The binding site on this RNA polymerase sigma-70 factor from Bacteroidota poses a problem of mixed chemistry: aromatic and aliphatic side chains lie among charged ones, so a binder must cover nonpolar surface while accommodating the charges beside it. The binder here is a 63-residue, three-helix minibinder. Every structure is computed, and every binding outcome is inferred from those structures, with nothing measured.

Target sequence: MEDEDQILLEQLKGGDYTAYELIFKKYYKVLSTKAYFMLEDDMEAEDLVQNLFIAIWQKKLFLSINTSIKAYLLRSVHNRCLTVLRDKKVSERKLNAYTEEQSWQGEEDQDTNQENDYQGKFDLIFEQLPSQRQKAFKLVYLEDKKYKEAAEEMGLSVNSIKTHLKLAVKALQKKLINFK

Starting binder: MSKEKRYYKRLFKPELSPEQEEKVDRLIDEQVEVALKPELNDDDIDEFIEIAQKIMEIFEAAQ

Computed backbone of the complex, before any changes:
Amino acid sequence: MEDEDQILLEQLKGGDYTAYELIFKKYYKVLSTKAYFMLEDDMEAEDLVQNLFIAIWQKKLFLSINTSIKAYLLRSVHNRCLTVLRDKKVSERKLNAYTEEQSWQGEEDQDTNQENDYQGKFDLIFEQLPSQRQKAFKLVYLEDKKYKEAAEEMGLSVNSIKTHLKLAVKALQKKLINFK
Amino acid sequence: MSKEKRYYKRLFKPELSPEQEEKVDRLIDEQVEVALKPELNDDDIDEFIEIAQKIMEIFEAAQ
């Protein structure tokens, strides 16, 4: 298993797309489970993992992998989940569970609202989405409505909401990766 | 059923006996605890993967 990963990593560093696909197939479910445990949302978790793999290929991040591929992938998912949780207006319970109650003894260091360049790029790309996709995204991901509630508000079927969300996330992923 | 166990079942779609259900519950609880640590060292990474393998072995045995 470890020897297989090292072979796949070396092939990936050589630009082998088949090695990339094999690594994705090997780790997708485990990484999605990791992300789900932190985010508690199956769509967010699976999209985060897909975004990671897109970035690995598109930005050639695999050239920078100096640890085992499993360690890289799990740490990358962990860190991206932390960013999602930090940026969301998430319930205090999720934040407390993550930090373990006693690990925060001092004042939270709010060196404040450094708007990162990623958030500015997100807004620009989001405004380019079709209006129904923007609305579905806002209702479900920002206003925390259930798919059924969003469907009722928009006059659409639940399957249409799921399709709009899937396509919105894919478009944002594709454009954010290529935005420069 | 916990959200985590429901997610695992959606991905792997196992048919479990009551005894296998209990084993999976305990393994998932342990795995969540590792998953929610603020930082993951190499031992945590190995533990997360080892627990995932144990769960998948139970799922395969149920097939």
């Amino acid at each position: 298993m470890e020897d297989e990963d090292q072979i796949l990593l070396e092939q990936l560093k050589g630009g082998d797309y088949t090695a990339y696909e094999l690594i994705f197939k090997k780790y997708y479910k485990v990484l999605s489970t990791k992300a789900y445990f932190m985010l508690e949302d199956d769509m967010e978790a699976e999209d985060l993992v897909q975004n990671l793999f897109i970035a690995i290929w598109q930005k050639k991040l695999f050239l920078s992998i100096n640890t085992s591929i499993k360690a890289y992938l799990l740490r990358s998912v962990h860190n991206r989940c932390l960013t999602v949780l930090r940026d969301k207006k998430v319930s205090e319970r999720k934040l407390n569970a993550y930090t373990e109650e006693q690990s925060w003894q001092g004042e939270e260091d709010q060196d404040t609202n450094q708007e990162n360049d990623y958030q500015g790029k997100f807004d620009l790309i989001f405004e380019q989405l079709p209006s129904q996709r923007q609305k579905a995204f806002k209702l479900v991901y920002l206003e925390d409505k259930k798919y059924k509630e969003a469907a009722e508000e928009m006059g659409l079927s639940v399957n249409s909401i799921k399709t709009h969300l899937k396509l919105a996330v894919k478009a944002l992923q594709k454009k954010l990766i290529n935005f420069k | 059923m916990s959200k985590e166990k429901r997610y695992y079942k959606r991905l792997f779609k196992p048919e479990l006996s009551p005894e296998q259900e209990e084993k999976v519950d305990r393994l998932i609880d342990e795995q969540v605890e590792v998953a929610l640590k603020p930082e993951l060292n190499d031992d945590d990474i190995d533990e997360f993967i080892e627990i995932a393998q144990k769960i998948m072995e139970i799922f395969e045995a149920a097939q």

Initially, all three binder helices meet target Phe37, while the loop before helix 3 makes backbone hydrogen bonds to target Arg75 and His78. Each variant is compared with the baseline, the best design up to that point.

E30A+E33V replaces two helix 2 glutamates that have no steady target contact. The pair is predicted to strengthen binding and becomes the baseline. Ala30 now touches target Tyr141, and Val33 meets target Phe137 and Tyr141. Nonpolar side chains probably suit these rings better than carboxylates, although neither change is isolated.

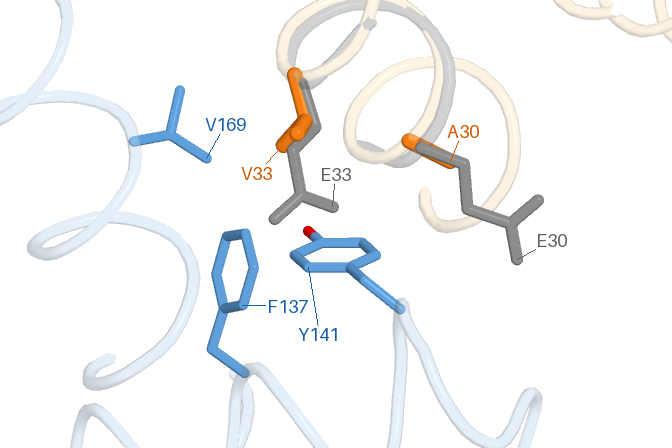
E30A+E33V near target Phe137, Tyr141 and Val169, with the old binder overlaid on the new pose, old side chains gray, new ones orange and target residues blue. Dashes in these pictures mark polar contacts in a single prediction; the text goes by what most predictions agree on, which may be fewer bonds.

V32R alters a helix 2 valine lying against target Phe37, Val169 and Gln173. In this variant, predicted recognition of the target is far poorer, so valine stays. Of those partners Arg32 keeps only Phe37, and binder Val33 loses target Tyr141. A long, charged side chain apparently fits this largely nonpolar spot badly.

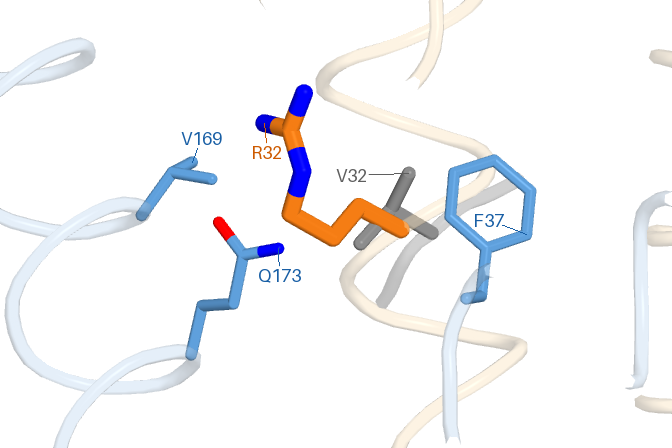
V32R beside target Phe37, Val169 and Gln173.

L11M changes a helix 1 leucine whose backbone hydrogen-bonds to target Lys29. When it is applied, modelled binding strengthens, and the change is kept. Met11 rests against Lys29 in place of the hydrogen bond. Its flexibility may help, but the contacts do not clearly explain the gain.

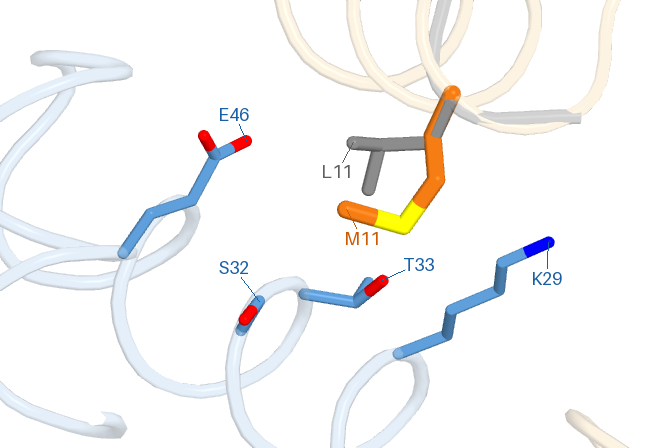
L11M near target Lys29, Ser32, Thr33 and Glu46, with the old binder overlaid on the new pose.

R26K+L36M alters helix 2, where Arg26 sits near the like charge of target Lys162, and Leu36 touches target Met38 and Gln173 and bonds through its backbone to target Tyr118. In the prediction, the pair seems to hurt binding and is dropped. Lys26 reaches target Val140, Lys145 and Tyr147, while Met36 adds target Phe37 and Ile177 but loses the Tyr118 bond. That loss, with lost contacts to target Phe122 and Tyr141, may outweigh the additions.

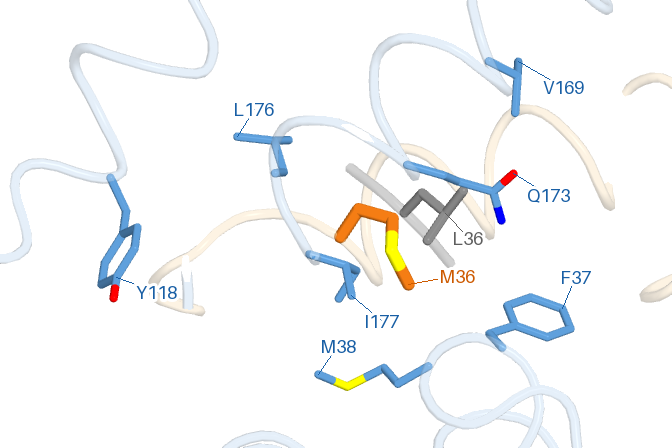
L36M among target Phe37, Met38, Tyr118, Gln173 and Ile177.

I45V+A52H alters helix 3, where Ile45 contacts target Lys70, Ala71, Leu74 and Arg75, and Ala52 grazes target Val30. The variant is expected to gain affinity and becomes the baseline. Val45 gives up only Arg75, His52 sits against Val30, and binder Phe48 gains target Thr33, although binder Met11 leaves target Lys29. Fuller packing at position 52 could contribute, as could reduced bulk at 45.

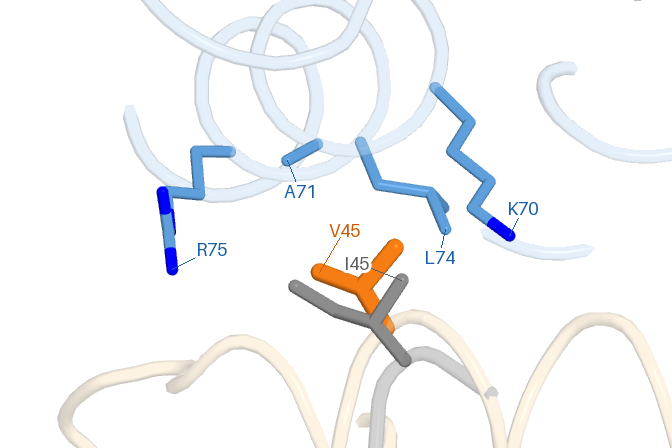
I45V beside target Lys70, Ala71, Leu74 and Arg75.

V32R+I49T replaces the valine facing target Phe37, Val169 and Gln173 along with a helix 3 isoleucine touching target Lys70. The pair is predicted to weaken binding greatly and is discarded. Thr49 retains Lys70, but Arg32 loses Gln173, and helix 2 loses salt bridges to target Lys162 and Lys166. Given its effect alone, arginine is the likely main cause.

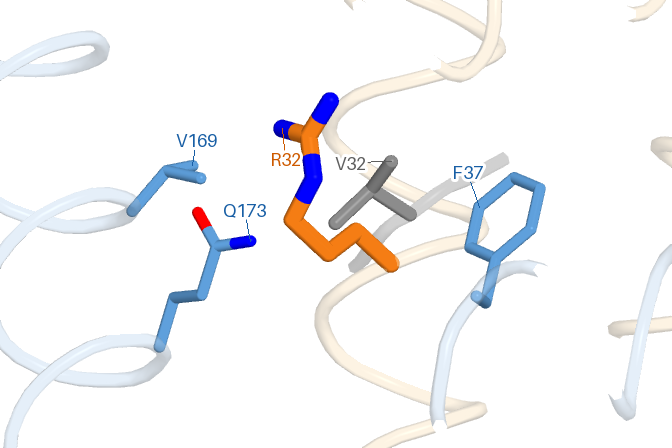
V32R with target Phe37, Val169 and Gln173.

D42Y+V45D changes binder Asp42, salt-bridged to target Arg75, and Val45, which touches target Lys70, Ala71 and Leu74. Computed recognition is much poorer in this variant, and the baseline stands. Both new residues contact only Ala71. Removing an ion pair and placing a carboxylate by nonpolar surface are both plausible costs.

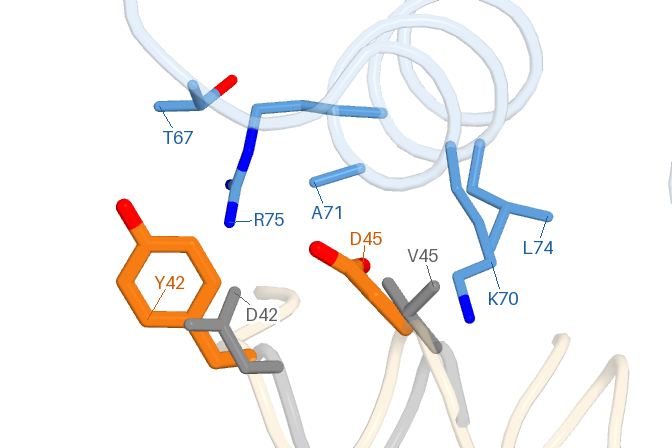
D42Y+V45D near target Thr67, Lys70, Ala71, Leu74 and Arg75.

K37H+H52E replaces loop residue Lys37, whose backbone bonds to target His78, and His52, which lies on target Val30. With these changes, binding is expected to weaken sharply, so neither is kept. His37 only brushes His78, Glu52 remains on Val30, and the salt bridges to target Lys162 and Lys166 disappear. A disturbed loop or a charge against valine may be responsible.

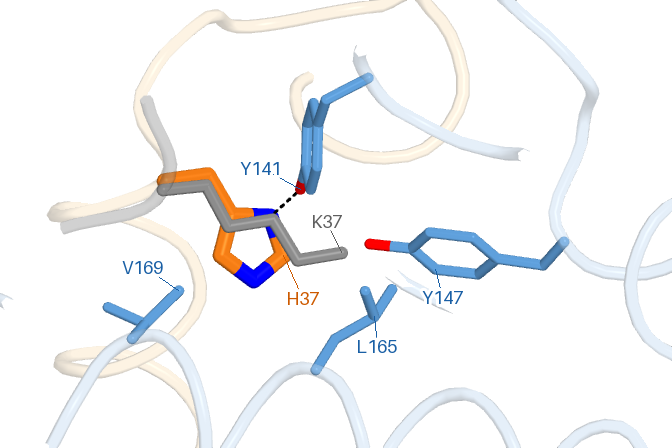
K37H with target Tyr141, Tyr147, Leu165 and Val169, the old binder overlaid on the new pose.

A35Y+D46E changes helix 2 Ala35, which nestles against target Lys34 and Phe37 with a backbone bond to Lys34, and helix 3 Asp46, paired with target Lys70. As modelled, the pair seems to hurt binding severely and is dropped. Glu46 preserves the salt bridge, whereas Tyr35 loses Lys34 and reaches target Met38 and Gln173. The ring probably demands more room than the alanine site offers.

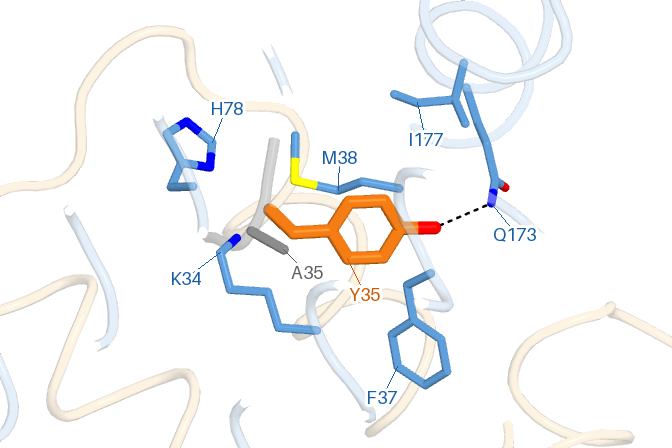
A35Y among target Lys34, Phe37, Met38 and Gln173.

H52F+F59M alters two helix 3 residues: His52, on target Val30, and Phe59, without a steady target partner. The variant is predicted to gain affinity, and both changes carry forward. Phe52 spans target Lys29, Val30 and Thr33, while Met59 makes no lasting contact. Broader nonpolar coverage by Phe52 is the likelier explanation, though an indirect effect of Met59 remains possible.

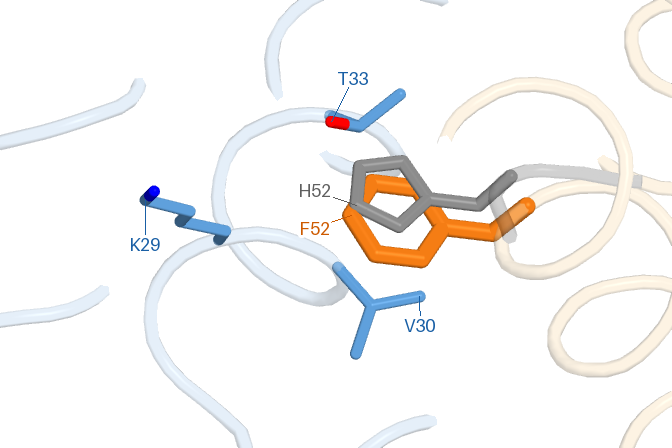
H52F beside target Lys29, Val30 and Thr33.

E4Q+A35L changes helix 1 Glu4, which touches target Phe37, hydrogen-bonds to target Gln173 and lies near target Glu40, together with Ala35, against target Lys34 and Phe37. The pair greatly weakens predicted binding and is set aside. Gln4 loses the Gln173 bond, Leu35 trades Lys34 for target Met38, and binder Phe48 leaves target Thr33 and Phe37. Bulk at position 35 may again push the surfaces apart.

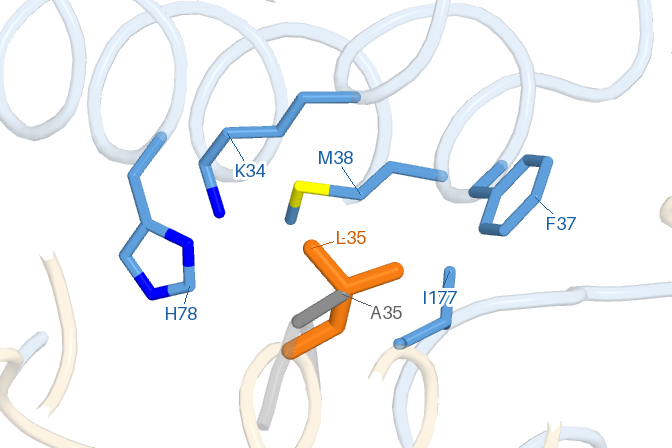
A35L among target Lys34, Phe37, Met38, His78 and Ile177.

K3D+V33I replaces helix 1 Lys3, salt-bridged to target Glu40, and Val33, against target Phe137 and Tyr141. In this variant, modelled recognition is poorer, leaving the baseline unchanged. Asp3 faces Glu40 with like charge, while Ile33 keeps both rings and adds target Val169. Charge reversal is the more evident liability, though it is not tested alone.

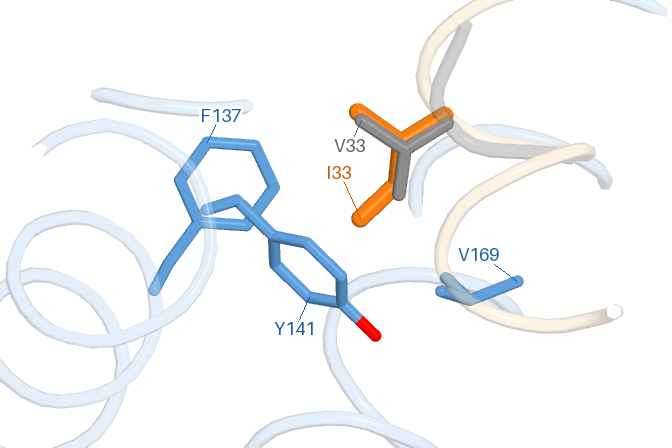
V33I beside target Phe137, Tyr141 and Val169.

A35F+F52I changes the alanine against target Lys34 and Phe37 and the phenylalanine covering target Lys29, Val30 and Thr33. When both are applied, predicted binding weakens greatly, and neither is retained. No reliable binding arrangement emerges, so new contacts cannot be assigned. Crowding at position 35 would fit the earlier variants, and losing the ring at 52 may add to it.

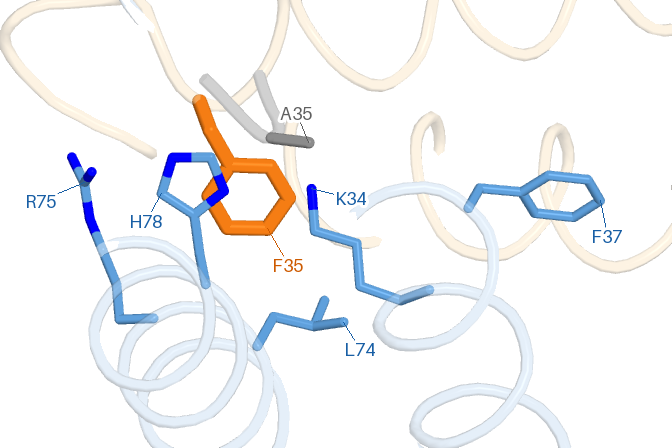
A35F with target Lys34, Phe37, Leu74, Arg75 and His78.

V33L+F52D replaces Val33, on target Phe137 and Tyr141, and Phe52, on target Lys29, Val30 and Thr33. By computation, the pair appears to hurt binding and is dropped. Leu33 retains only Phe137, and Asp52 only Val30. Reduced coverage of both patches plausibly accounts for the decline.

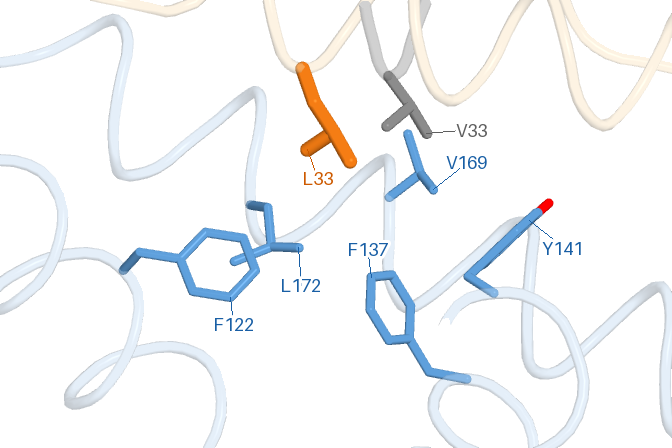
V33L among target Phe122, Phe137, Tyr141, Val169 and Leu172.

Q31Y+F48L changes helix 2 Gln31, touching target Phe37, and helix 3 Phe48, surrounded by target Val30, Thr33, Lys34, Phe37 and Leu74. The variant is expected to lose much of its affinity and is rejected. Its placement is too uncertain to read contacts from. Leucine may underfill the Phe48 site, or tyrosine may crowd target Phe37.

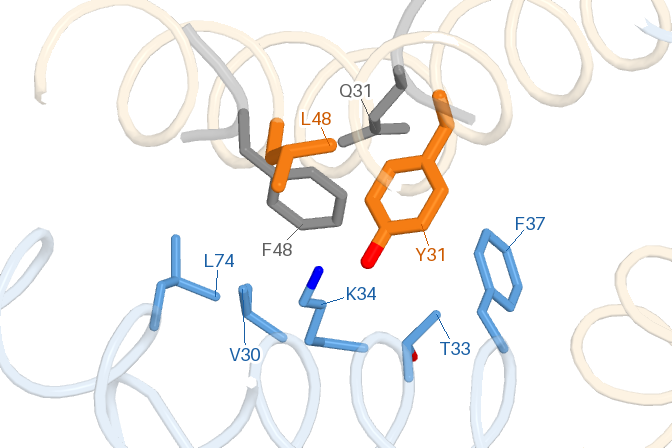
Q31Y+F48L with target Val30, Thr33, Lys34, Phe37 and Leu74.

Y7W+V45H enlarges helix 1 Tyr7, against target Thr33, Tyr36 and Asp42, and Val45, against target Lys70, Ala71 and Leu74. The pair weakens computed binding, so the baseline holds. Trp7 adds target Ser32 and a hydrogen bond to Thr33, while His45 touches only target Leu74 and Arg75. The binder loop loses its backbone bonds to target His78, perhaps because histidine displaces this end of helix 3.

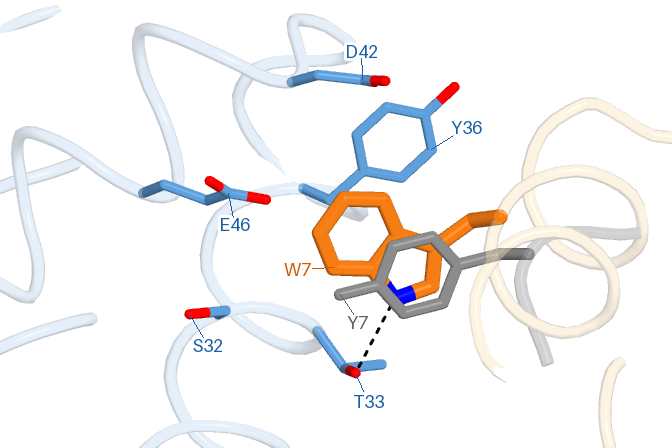
Y7W beside target Ser32, Thr33, Tyr36, Asp42 and Glu46.

E4M+I49H replaces Glu4, beside target Phe37 and Glu40 and bonded to target Gln173, and Ile49, on target Lys70 and Leu74. Predicted recognition is poorer in this variant, which is not adopted. Met4 touches target Tyr36, Phe37 and Glu40 without the Gln173 bond, and His49 exchanges Leu74 for target Val30. These losses may outweigh any relief of repulsion near Glu40.

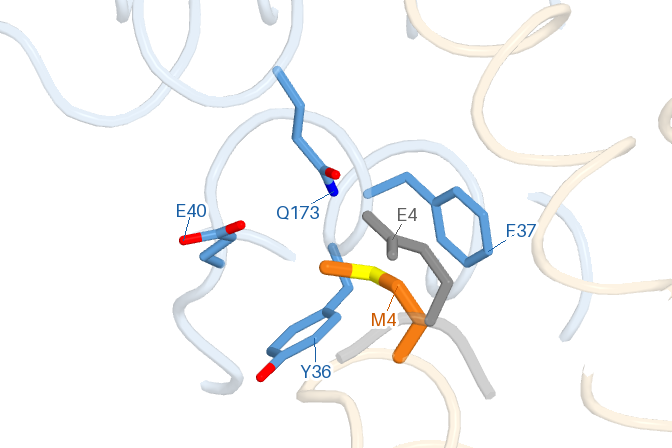
E4M near target Tyr36, Phe37, Glu40 and Gln173.

The best design overall carries L11M+E30A+E33V+I45V+A52F+F59M. It is predicted to bind far better than the starting binder, with a confidently modelled interface.

Final binder: MSKEKRYYKRMFKPELSPEQEEKVDRLIDAQVVVALKPELNDDDVDEFIEIFQKIMEIMEAAQ

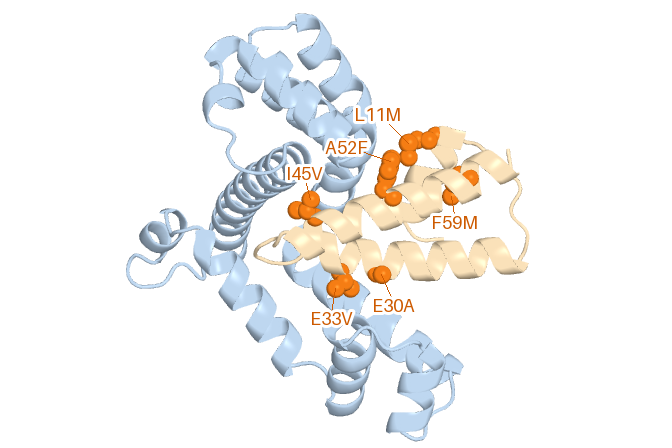
The final complex, with the target pale blue, the binder pale orange and side chains that differ from the start as orange spheres.

The predictions favor a nonpolar core of closely matched sizes: binder Val32 and a small Ala35 against target Phe37, Val33 against target Phe137 and Tyr141, and Leu36 by target Leu172 and Ile177. On helix 3, they favor aliphatic Val45 and Ile49 near target Leu74, and aromatic Phe48 and Phe52 over target Val30 and Thr33. Around this core, the favored design keeps its loop backbone bonds to target Arg75 and His78, a hydrogen bond from Glu4 to target Gln173, basic residues at 3 and 10 facing target acids, and acidic residues at 22, 29, 42 and 46 facing target lysines and arginine.

The predictions argue most directly against arginine at 32. Less directly, because these changes come in pairs, they disfavor bulk at 35, acid at 3, 45 or 52, polar replacements at 45 or 49, and a smaller side chain at 48.